# Mutating a nanobody against pig PIP-1

The nanobody covers a surface of pig protein PIP-1 made of beta strands and an adjoining loop, where aliphatic and aromatic side chains lie alongside polar ones, including positively charged arginines. All structures and binding effects here are computed, not measured, and may be mistaken.

Target: LECFQCQRVSASGVCESGKSFCQTQGSQQCFLRKVYEGDTVSYGHQGCSSLCVPMKFFRPNVTVDFRCCHDSPFCNKF

Starting nanobody: EVQLVESGGGLVQPGGSLRLSCAASGFTLSSYGMSWVRQAPGKGLEWIGRIDSDGYTNYNPSLESLVTISRDNSKNTLYLQMNSLRAEDTATYYCAREPEEDEDYDYEGMFDVWGQGTTVTVSS

A model of the two together, with the target as the first chain:
């Protein structure tokens, strides 16, 4: 499965660094990680991961939302 | 060599308690964010909780009342205390290390090292 790969996705959804693609191997899935400051997304990450664990957790003024998908190519769009 | 080794799994009755251990070698455990995750047979991975380098913990809300994450820096070991265990808690439990943070972003929810897991079976 082909996924977006991006080391840093800007708040506007543009890949600022490491723009590429990755192919999932074995049990890997596409991931999309969003970091929010307050209610506003601040940055994110995209890629492939073999230990892809859906999670959402909160710190003061920060929310981290990590999603995994394997249902379609490029399912980890920002 | 960076390594994580989980232990402490086994068979436990419903309502029971169990403490799992995660021995770290090749790095200082308290310098990294660490998580526990689990995978029930035939299911996807489920995040249990994390402890950051400052000692703050965050838990999956569905498990928060049942689990406690702690560490012993002198033994370089992470712990997962589980209470009131149910059959649905049957799973392989893994500890995982988050990558070192940098000035531009953090890595909560991303993992670069994990162990082979320890299996917990909850059955009467």
């Amino acid at each position: 499965l082909e996924c977006f790969q991006c080391q840093r996705v800007s708040a506007s959804g543009v890949c600022e660094s490491g723009k590429s693609f990755c192919q999932t191997q074995g049990s890997q899935q596409c991931f999309l990680r969003k970091v929010y400051e307050g209610d506003t997304v601040s940055y994110g990450h995209q890629g492939c991961s073999s230990l892809c664990v859906p999670m959402k957790f909160f710190r003061p003024n920060v929310t981290v939302d990590f999603r995994c998908c394997h249902d379609s190519p490029f399912c980890n769009k920002f | 060599e960076v390594q994580l080794v989980e232990s402490g799994g086994g068979l436990v009755q419903p309502g029971g308690s169990l403490r799992l251990s995660c021995a770290a070698s090749g790095f200082t455990l308290s310098s990294y964010g660490m998580s526990w995750v689990r995978q029930a047979p035939g299911k996807g991975l489920e995040w249990i909780g994390r402890i950051d380098s400052d000692g703050y913990t965050n838990y999956n809300p569905s498990l928060e009342s049942l689990v406690t994450i702690s560490r012993d820096n002198s033994k370089n070991t992470l712990y997962l205390q589980m209470n009131s265990l149910r059959a649905e808690d049957t799973a392989t439990y893994y500890c995982a290390r988050e990558p070192e943070e940098d000035e531009d972003y953090d890595y909560e929810g991303m993992f670069d090292v994990w162990g082979q897991g320890t299996t917990v079976t909850v059955s009467s």

Numbering is sequential along each chain, not an antibody scheme. Initially, the nanobody's framework residues Val37, Leu45, Trp47 and Trp114, with Phe111 of its CDR3 loop, cover target Leu51, Val53 and Met55. Its CDR2 loop meets target Phe57, while CDR3 acids reach target Arg33 and Arg59. Each mutant is made from the running best, at first this starting nanobody.

1. Changing CDR3 aspartate 106 to glycine, glutamate 108 to proline and methionine 110 to phenylalanine is predicted to weaken binding. Both acids originally pair with target Arg59, and Glu108 also with target Arg33. Losing those charges may matter, but the mutant has no reliable pose and no single mutation can be blamed.

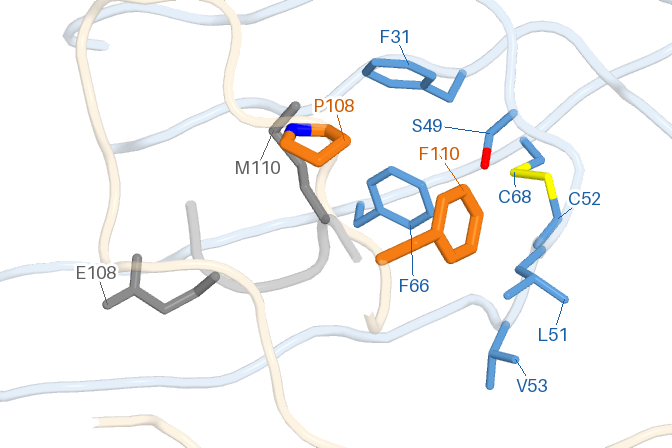
Methionine 110 to phenylalanine and glutamate 108 to proline, with old side chains gray, new ones orange and target residues, including Phe31, Leu51 and Phe66, blue. The close-ups each come from a single predicted structure, whose polar contacts are dashed; some don't hold up in repeat predictions, and the text doesn't count them.

2. With CDR3 tyrosine 107 to tryptophan, predicted affinity decreases. The tyrosine only grazes target Arg33, and the larger ring cannot be placed with confidence, so the contacts leave this unexplained.

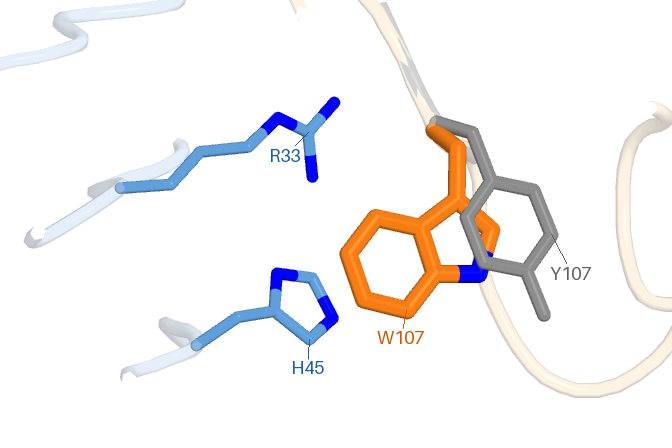
Tyrosine 107 to tryptophan, beside target Arg33 and His45.

3. Mutating CDR3 glutamate 108 to glutamine is predicted to impair binding. The amide keeps the shape but lacks the charge for salt bridges to target Arg33 and Arg59. The starting pose probably depends on these, although the mutant's own pose is uncertain.

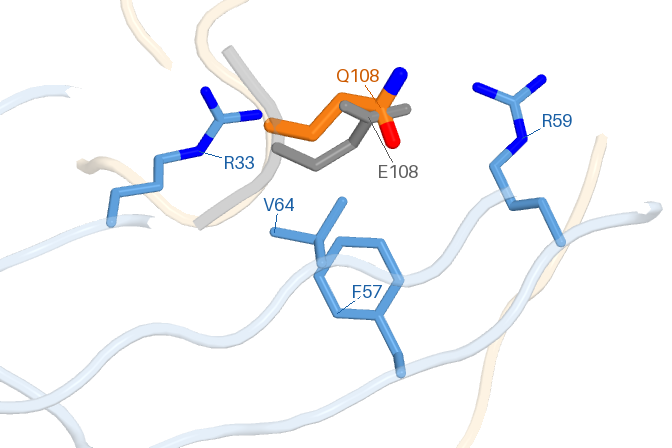
Glutamate 108 to glutamine, with target Arg33, Phe57 and Arg59.

4. The modelled interaction gets weaker with CDR2 asparagine 58 to leucine plus CDR3 glycine 109 to leucine and phenylalanine 111 to tryptophan. Leucine cannot reproduce Asn58's hydrogen bond to the backbone of target Phe58, and added CDR3 bulk might crowd target Met55. Without a dependable pose, both explanations are tentative.

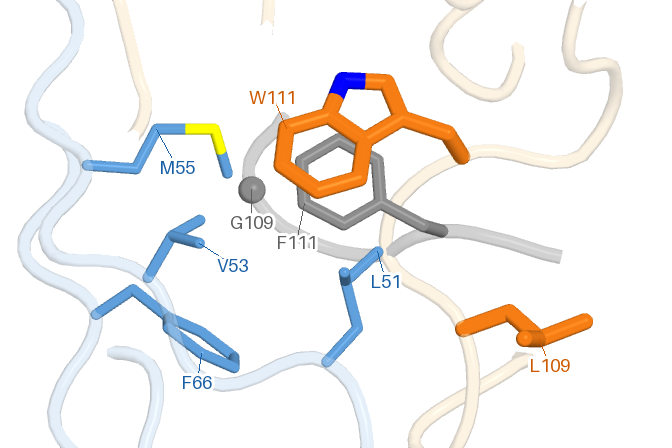
Phenylalanine 111 to tryptophan and glycine 109 to leucine, near target Leu51, Val53, Met55 and Phe66.

5. Predicted binding is weaker for CDR3 aspartate 106 to glutamate. The aspartate pairs with target Arg59 and makes backbone hydrogen bonds to target Arg33 and Tyr43. Charge is preserved, so extra length may disturb this arrangement, though the new pose is unresolved. The starting nanobody remains the running best.

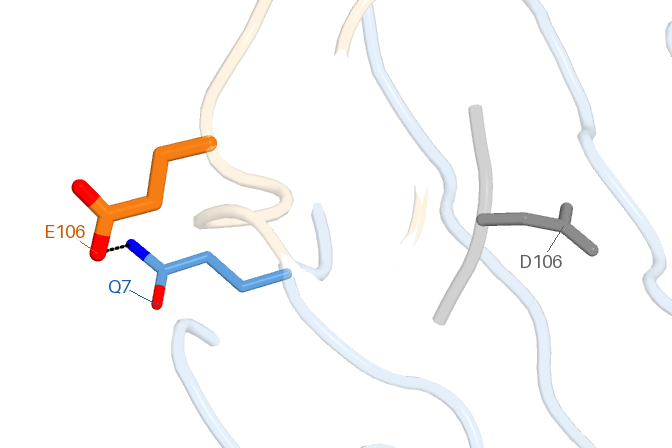
Aspartate 106 to glutamate near target Gln7, with the old binder laid onto the new pose.

6. With CDR3 methionine 110 to proline, predicted affinity increases, giving a new running best. Methionine lies against target Arg33, whereas proline meets target Phe66 in a shifted pose. Binder Asp106 loses its salt bridge to target Arg59, but CDR2 takes over: Asp52 and Asp54 pair with that arginine, and Tyr56 rests against it. The rigid, nonpolar ring may favor this rearrangement.

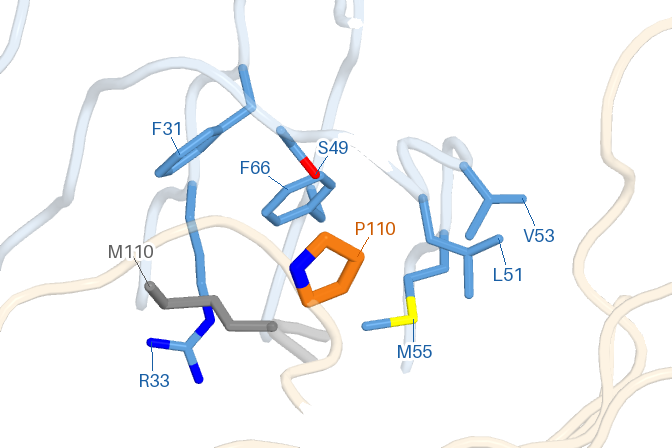
Methionine 110 to proline, with target Phe31, Arg33, Leu51 and Phe66.

7. Changing CDR3 aspartate 104 to leucine leaves predicted affinity about the same, and is not kept. Aspartate brushes target Gln7, while leucine lies against target Arg33 and His45. However, binder Tyr107 leaves target Phe31 and His45, so gains and losses may cancel.

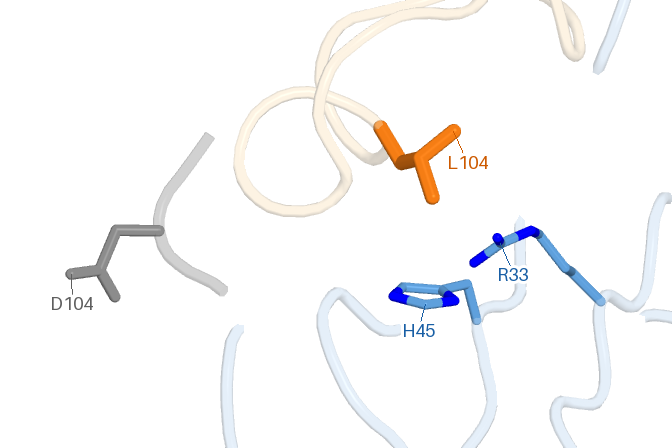
Aspartate 104 to leucine near target Arg33 and His45, with the old binder superimposed on the new pose.

8. Predicted binding is essentially unchanged by glutamate 101 to asparagine, aspartate 104 to methionine and glutamate 108 to leucine, all in CDR3. Binder Asp102 takes over Glu101's bonds to target Arg33 and Tyr43, perhaps compensating. Since the pose shift, position 108 makes a backbone hydrogen bond to target Ser49, which leucine preserves. The running best stands.

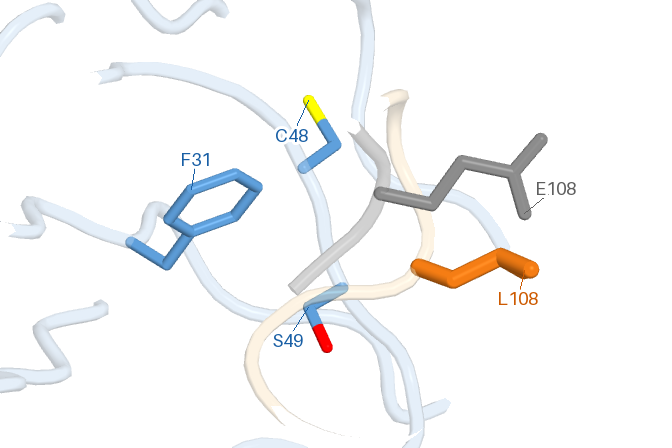
Glutamate 108 to leucine, beside target Phe31, Cys48 and Ser49.

9. Combining CDR3 aspartate 104 to glutamate, tyrosine 107 to serine and proline 110 to leucine makes little difference to predicted affinity. Serine gives up contacts with target Phe31, Arg33 and His45, but the pose shifts, with Leu110 touching target Phe31 and Phe66 and binder Asp106 pairing with target Arg33. These exchanges may balance, and the mutant is set aside.

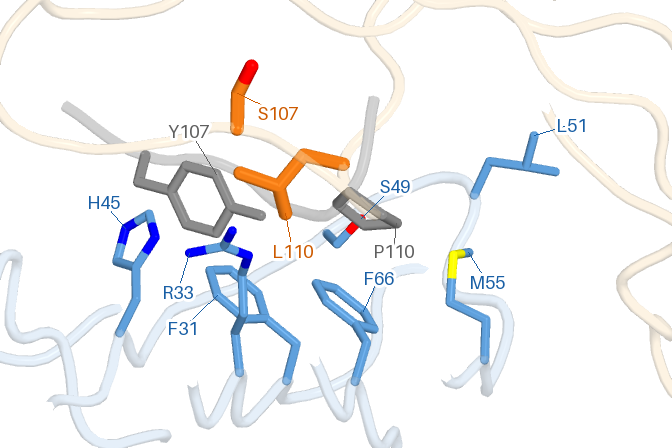
Proline 110 to leucine and tyrosine 107 to serine, with target Phe31, Arg33, His45 and Phe66.

10. Mutating CDR3 tyrosine 105 to histidine is predicted to strengthen binding, and is carried forward. A backbone hydrogen bond to target Gln7 disappears and histidine finds no lasting partner, so the contacts do not explain the gain.

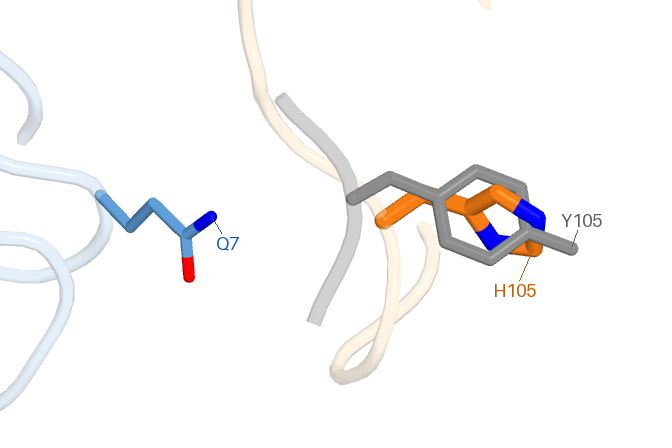
Tyrosine 105 to histidine, near target Gln7.

11. The modelled interaction gets stronger with CDR2 threonine 57 to leucine plus CDR3 glutamate 103 to aspartate and aspartate 106 to arginine. Positions 57 and 103 have no persistent target contact before or after, and position 106 loses its hydrogen bond to target Gln7. The cause is unclear, but all three join the running best.

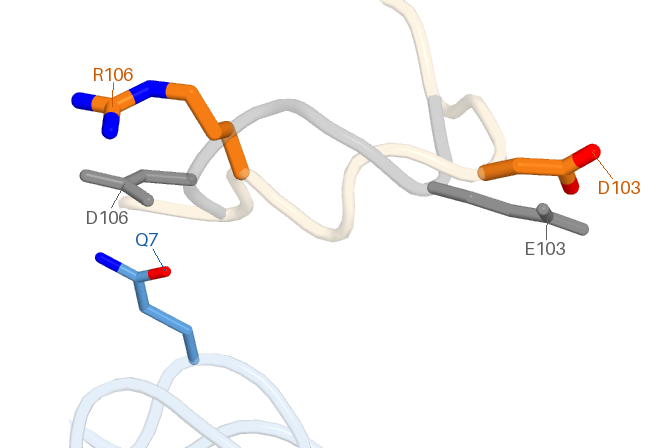
Aspartate 106 to arginine and glutamate 103 to aspartate, with target Gln7.

12. With CDR2 arginine 50 to leucine plus CDR3 alanine 96 to glycine and glycine 109 to methionine, predicted affinity decreases sharply. Leu50 removes a positive charge near target Arg59 but gives up packing against target Phe57. Met109 reaches target Leu51, while binder Glu101 loses its bonds to target Arg33 and Tyr43. The losses plausibly dominate, though no mutation is isolated, and none is kept.

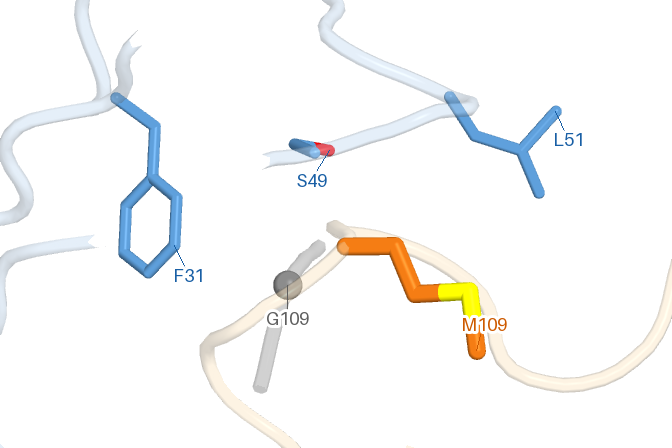
Glycine 109 to methionine, beside target Phe31, Ser49 and Leu51.

13. Changing CDR2 tyrosine 56 to aspartate is predicted to impair binding, so tyrosine stays. Its ring rests on target Arg59 and Pro60, whereas aspartate scarcely reaches the arginine. A broad packing surface seems more useful here than an opposite charge on a short side chain.

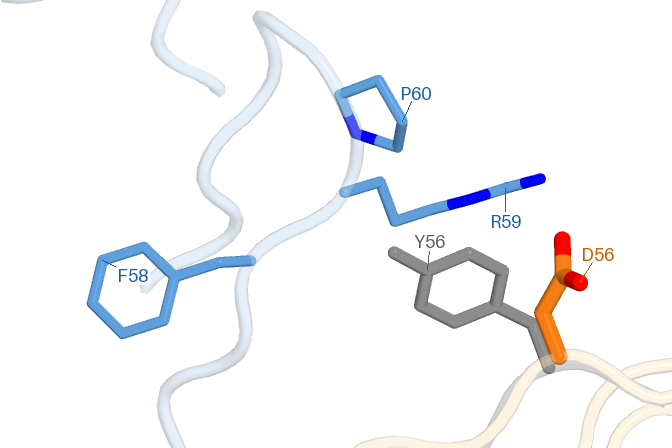
Tyrosine 56 to aspartate, with target Phe58, Arg59 and Pro60.

14. Predicted binding is weaker with CDR2 asparagine 58 to glycine plus CDR3 glutamate 101 to serine and arginine 106 to alanine. Glycine loses contact with target Phe57 and the Phe58 backbone, and serine with target Arg33 and Tyr43. Alanine's new packing against target Arg33 and His45 apparently cannot compensate, and the mutant is dropped.

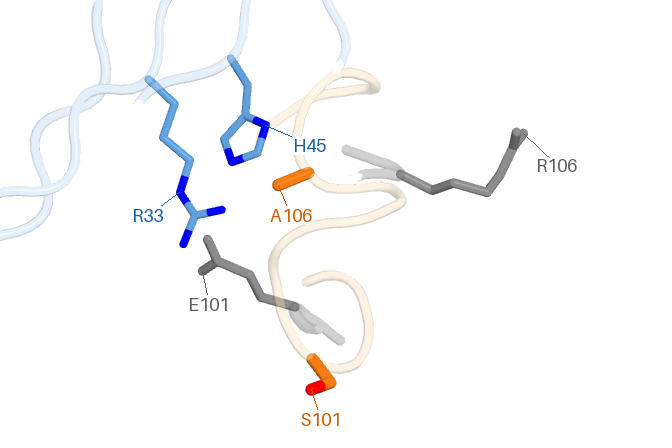
Arginine 106 to alanine and glutamate 101 to serine near target Arg33 and His45, with the old binder overlaid on the new pose.

15. Together, CDR1 methionine 34 to isoleucine, CDR2 asparagine 58 to aspartate and CDR3 aspartate 104 to glutamate are predicted to improve binding, and enter the running best. Asp58 stays against target Phe57 and trades a hydrogen bond for a salt bridge to target Arg59. Ile34 makes no stable target contact and Glu104 only skims target Gln7. The salt bridge may contribute, but the three effects cannot be separated.

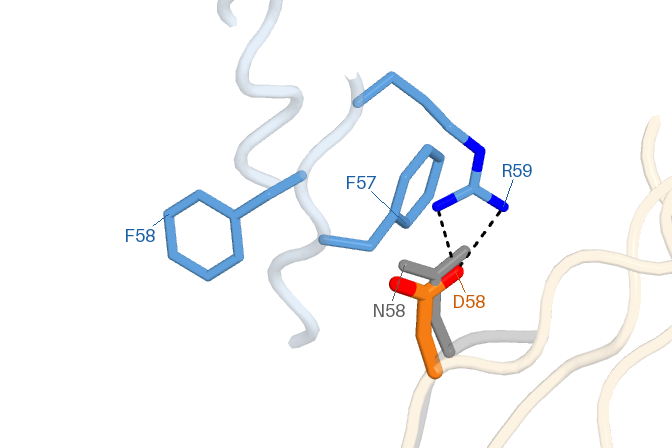
Asparagine 58 to aspartate, beside target Phe57, Phe58 and Arg59.

16. For CDR3 glutamate 104 to threonine, predicted affinity decreases, so glutamate is retained. A marginal contact with target Gln7 disappears, and binder Glu101 loses its hydrogen bond and packing with target Tyr43. The effect may therefore be indirect, through the loop's shape.

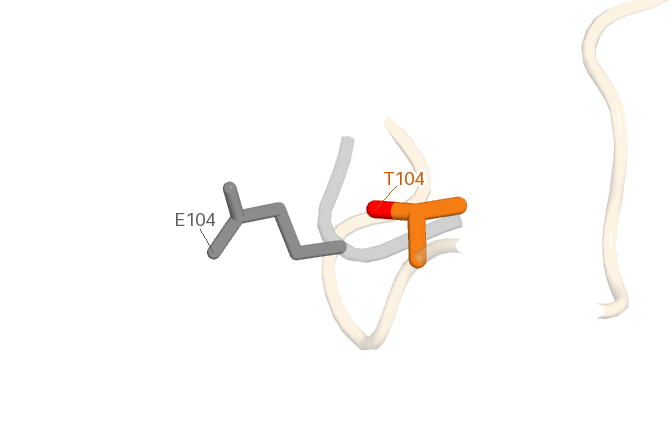
Glutamate 104 to threonine, with no target residue near enough to draw.

17. The modelled interaction gets much weaker with CDR2 aspartate 52 to tryptophan and aspartate 58 to tryptophan plus CDR3 proline 110 to asparagine. These remove acids paired with target Arg59 and a ring nestled against target Phe31, Leu51, Cys52 and Phe66. Any of these losses could matter, but no trustworthy pose emerges. The running best is unchanged.

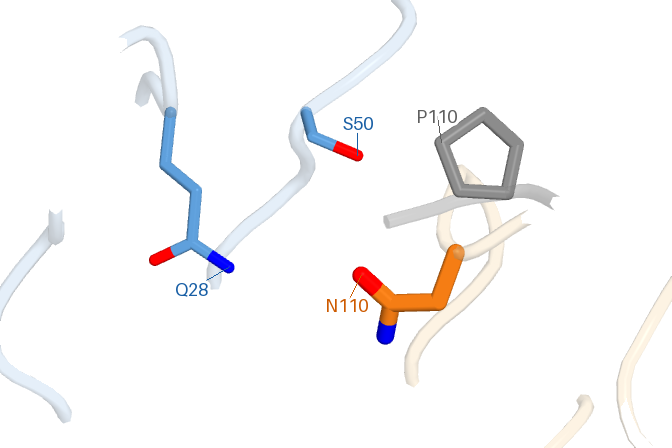
Proline 110 to asparagine near target Gln28 and Ser50, with the old binder laid onto the new pose.

18. Alone, proline 110 to asparagine is predicted to weaken binding greatly, and is discarded. Asparagine still touches target Phe66 and hydrogen-bonds to the backbone of target Val53, but loses target Phe31, Leu51 and Cys52. A polar amide seems poorly suited to this hydrophobic patch, which could account for much of the previous mutant's loss.

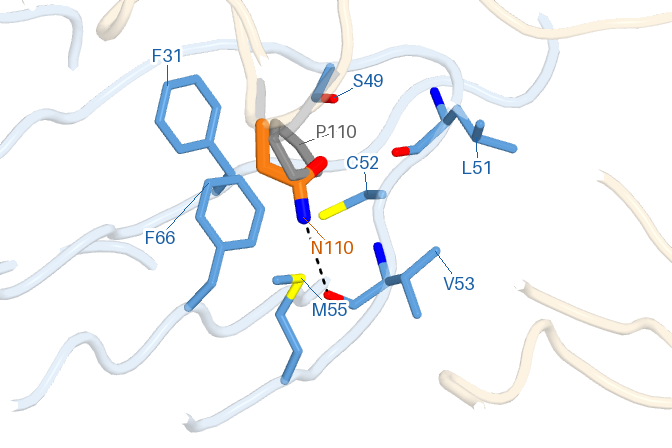
Proline 110 to asparagine, with target Phe31, Leu51, Cys52, Val53 and Phe66.

The best design overall is mutant 15, with far stronger predicted binding than the start. It carries Ile34, Leu57, Asp58, Asp103, Glu104, His105, Arg106 and Pro110, and its interface is modelled with confidence.

Final nanobody: EVQLVESGGGLVQPGGSLRLSCAASGFTLSSYGISWVRQAPGKGLEWIGRIDSDGYLDYNPSLESLVTISRDNSKNTLYLQMNSLRAEDTATYYCAREPEEDDEHRYEGPFDVWGQGTTVTVSS

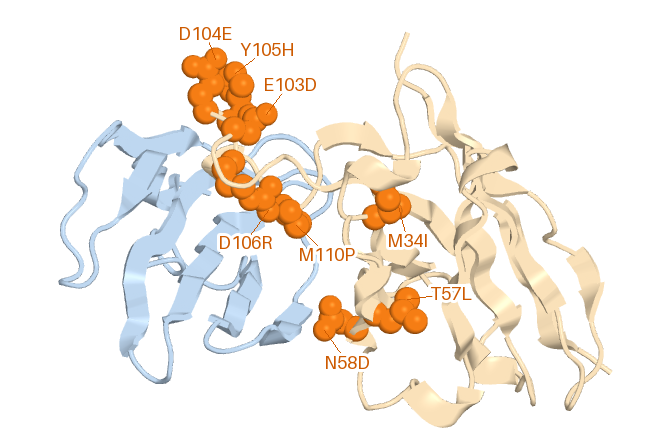
The final complex, with the target pale blue, the binder pale orange and side chains that differ from the start as orange spheres.

The predictions favor a binder that covers the hydrophobic patch and supplies acids to the target's arginines. Binder Val37, Leu45, Trp47, Phe111 and Trp114 provide nonpolar cover for target Leu51, Val53 and Met55. Position 110 favors proline against target Phe31 and Phe66, with leucine tolerated in one combination.

Around target Phe57 and Arg59, the favored arrangement combines acids at binder positions 52 and 58 with packing from Arg50 and the ring of Tyr56. Target Arg33 and Tyr43 appear to want an acidic partner, here binder Glu101. Histidine is preferred to tyrosine at binder position 105, and glutamate to threonine at 104, despite little direct contact. The predictions argue against a polar amide at 110, a short acid in place of the ring at 56, and removing an arginine's acidic partner without another to take its place.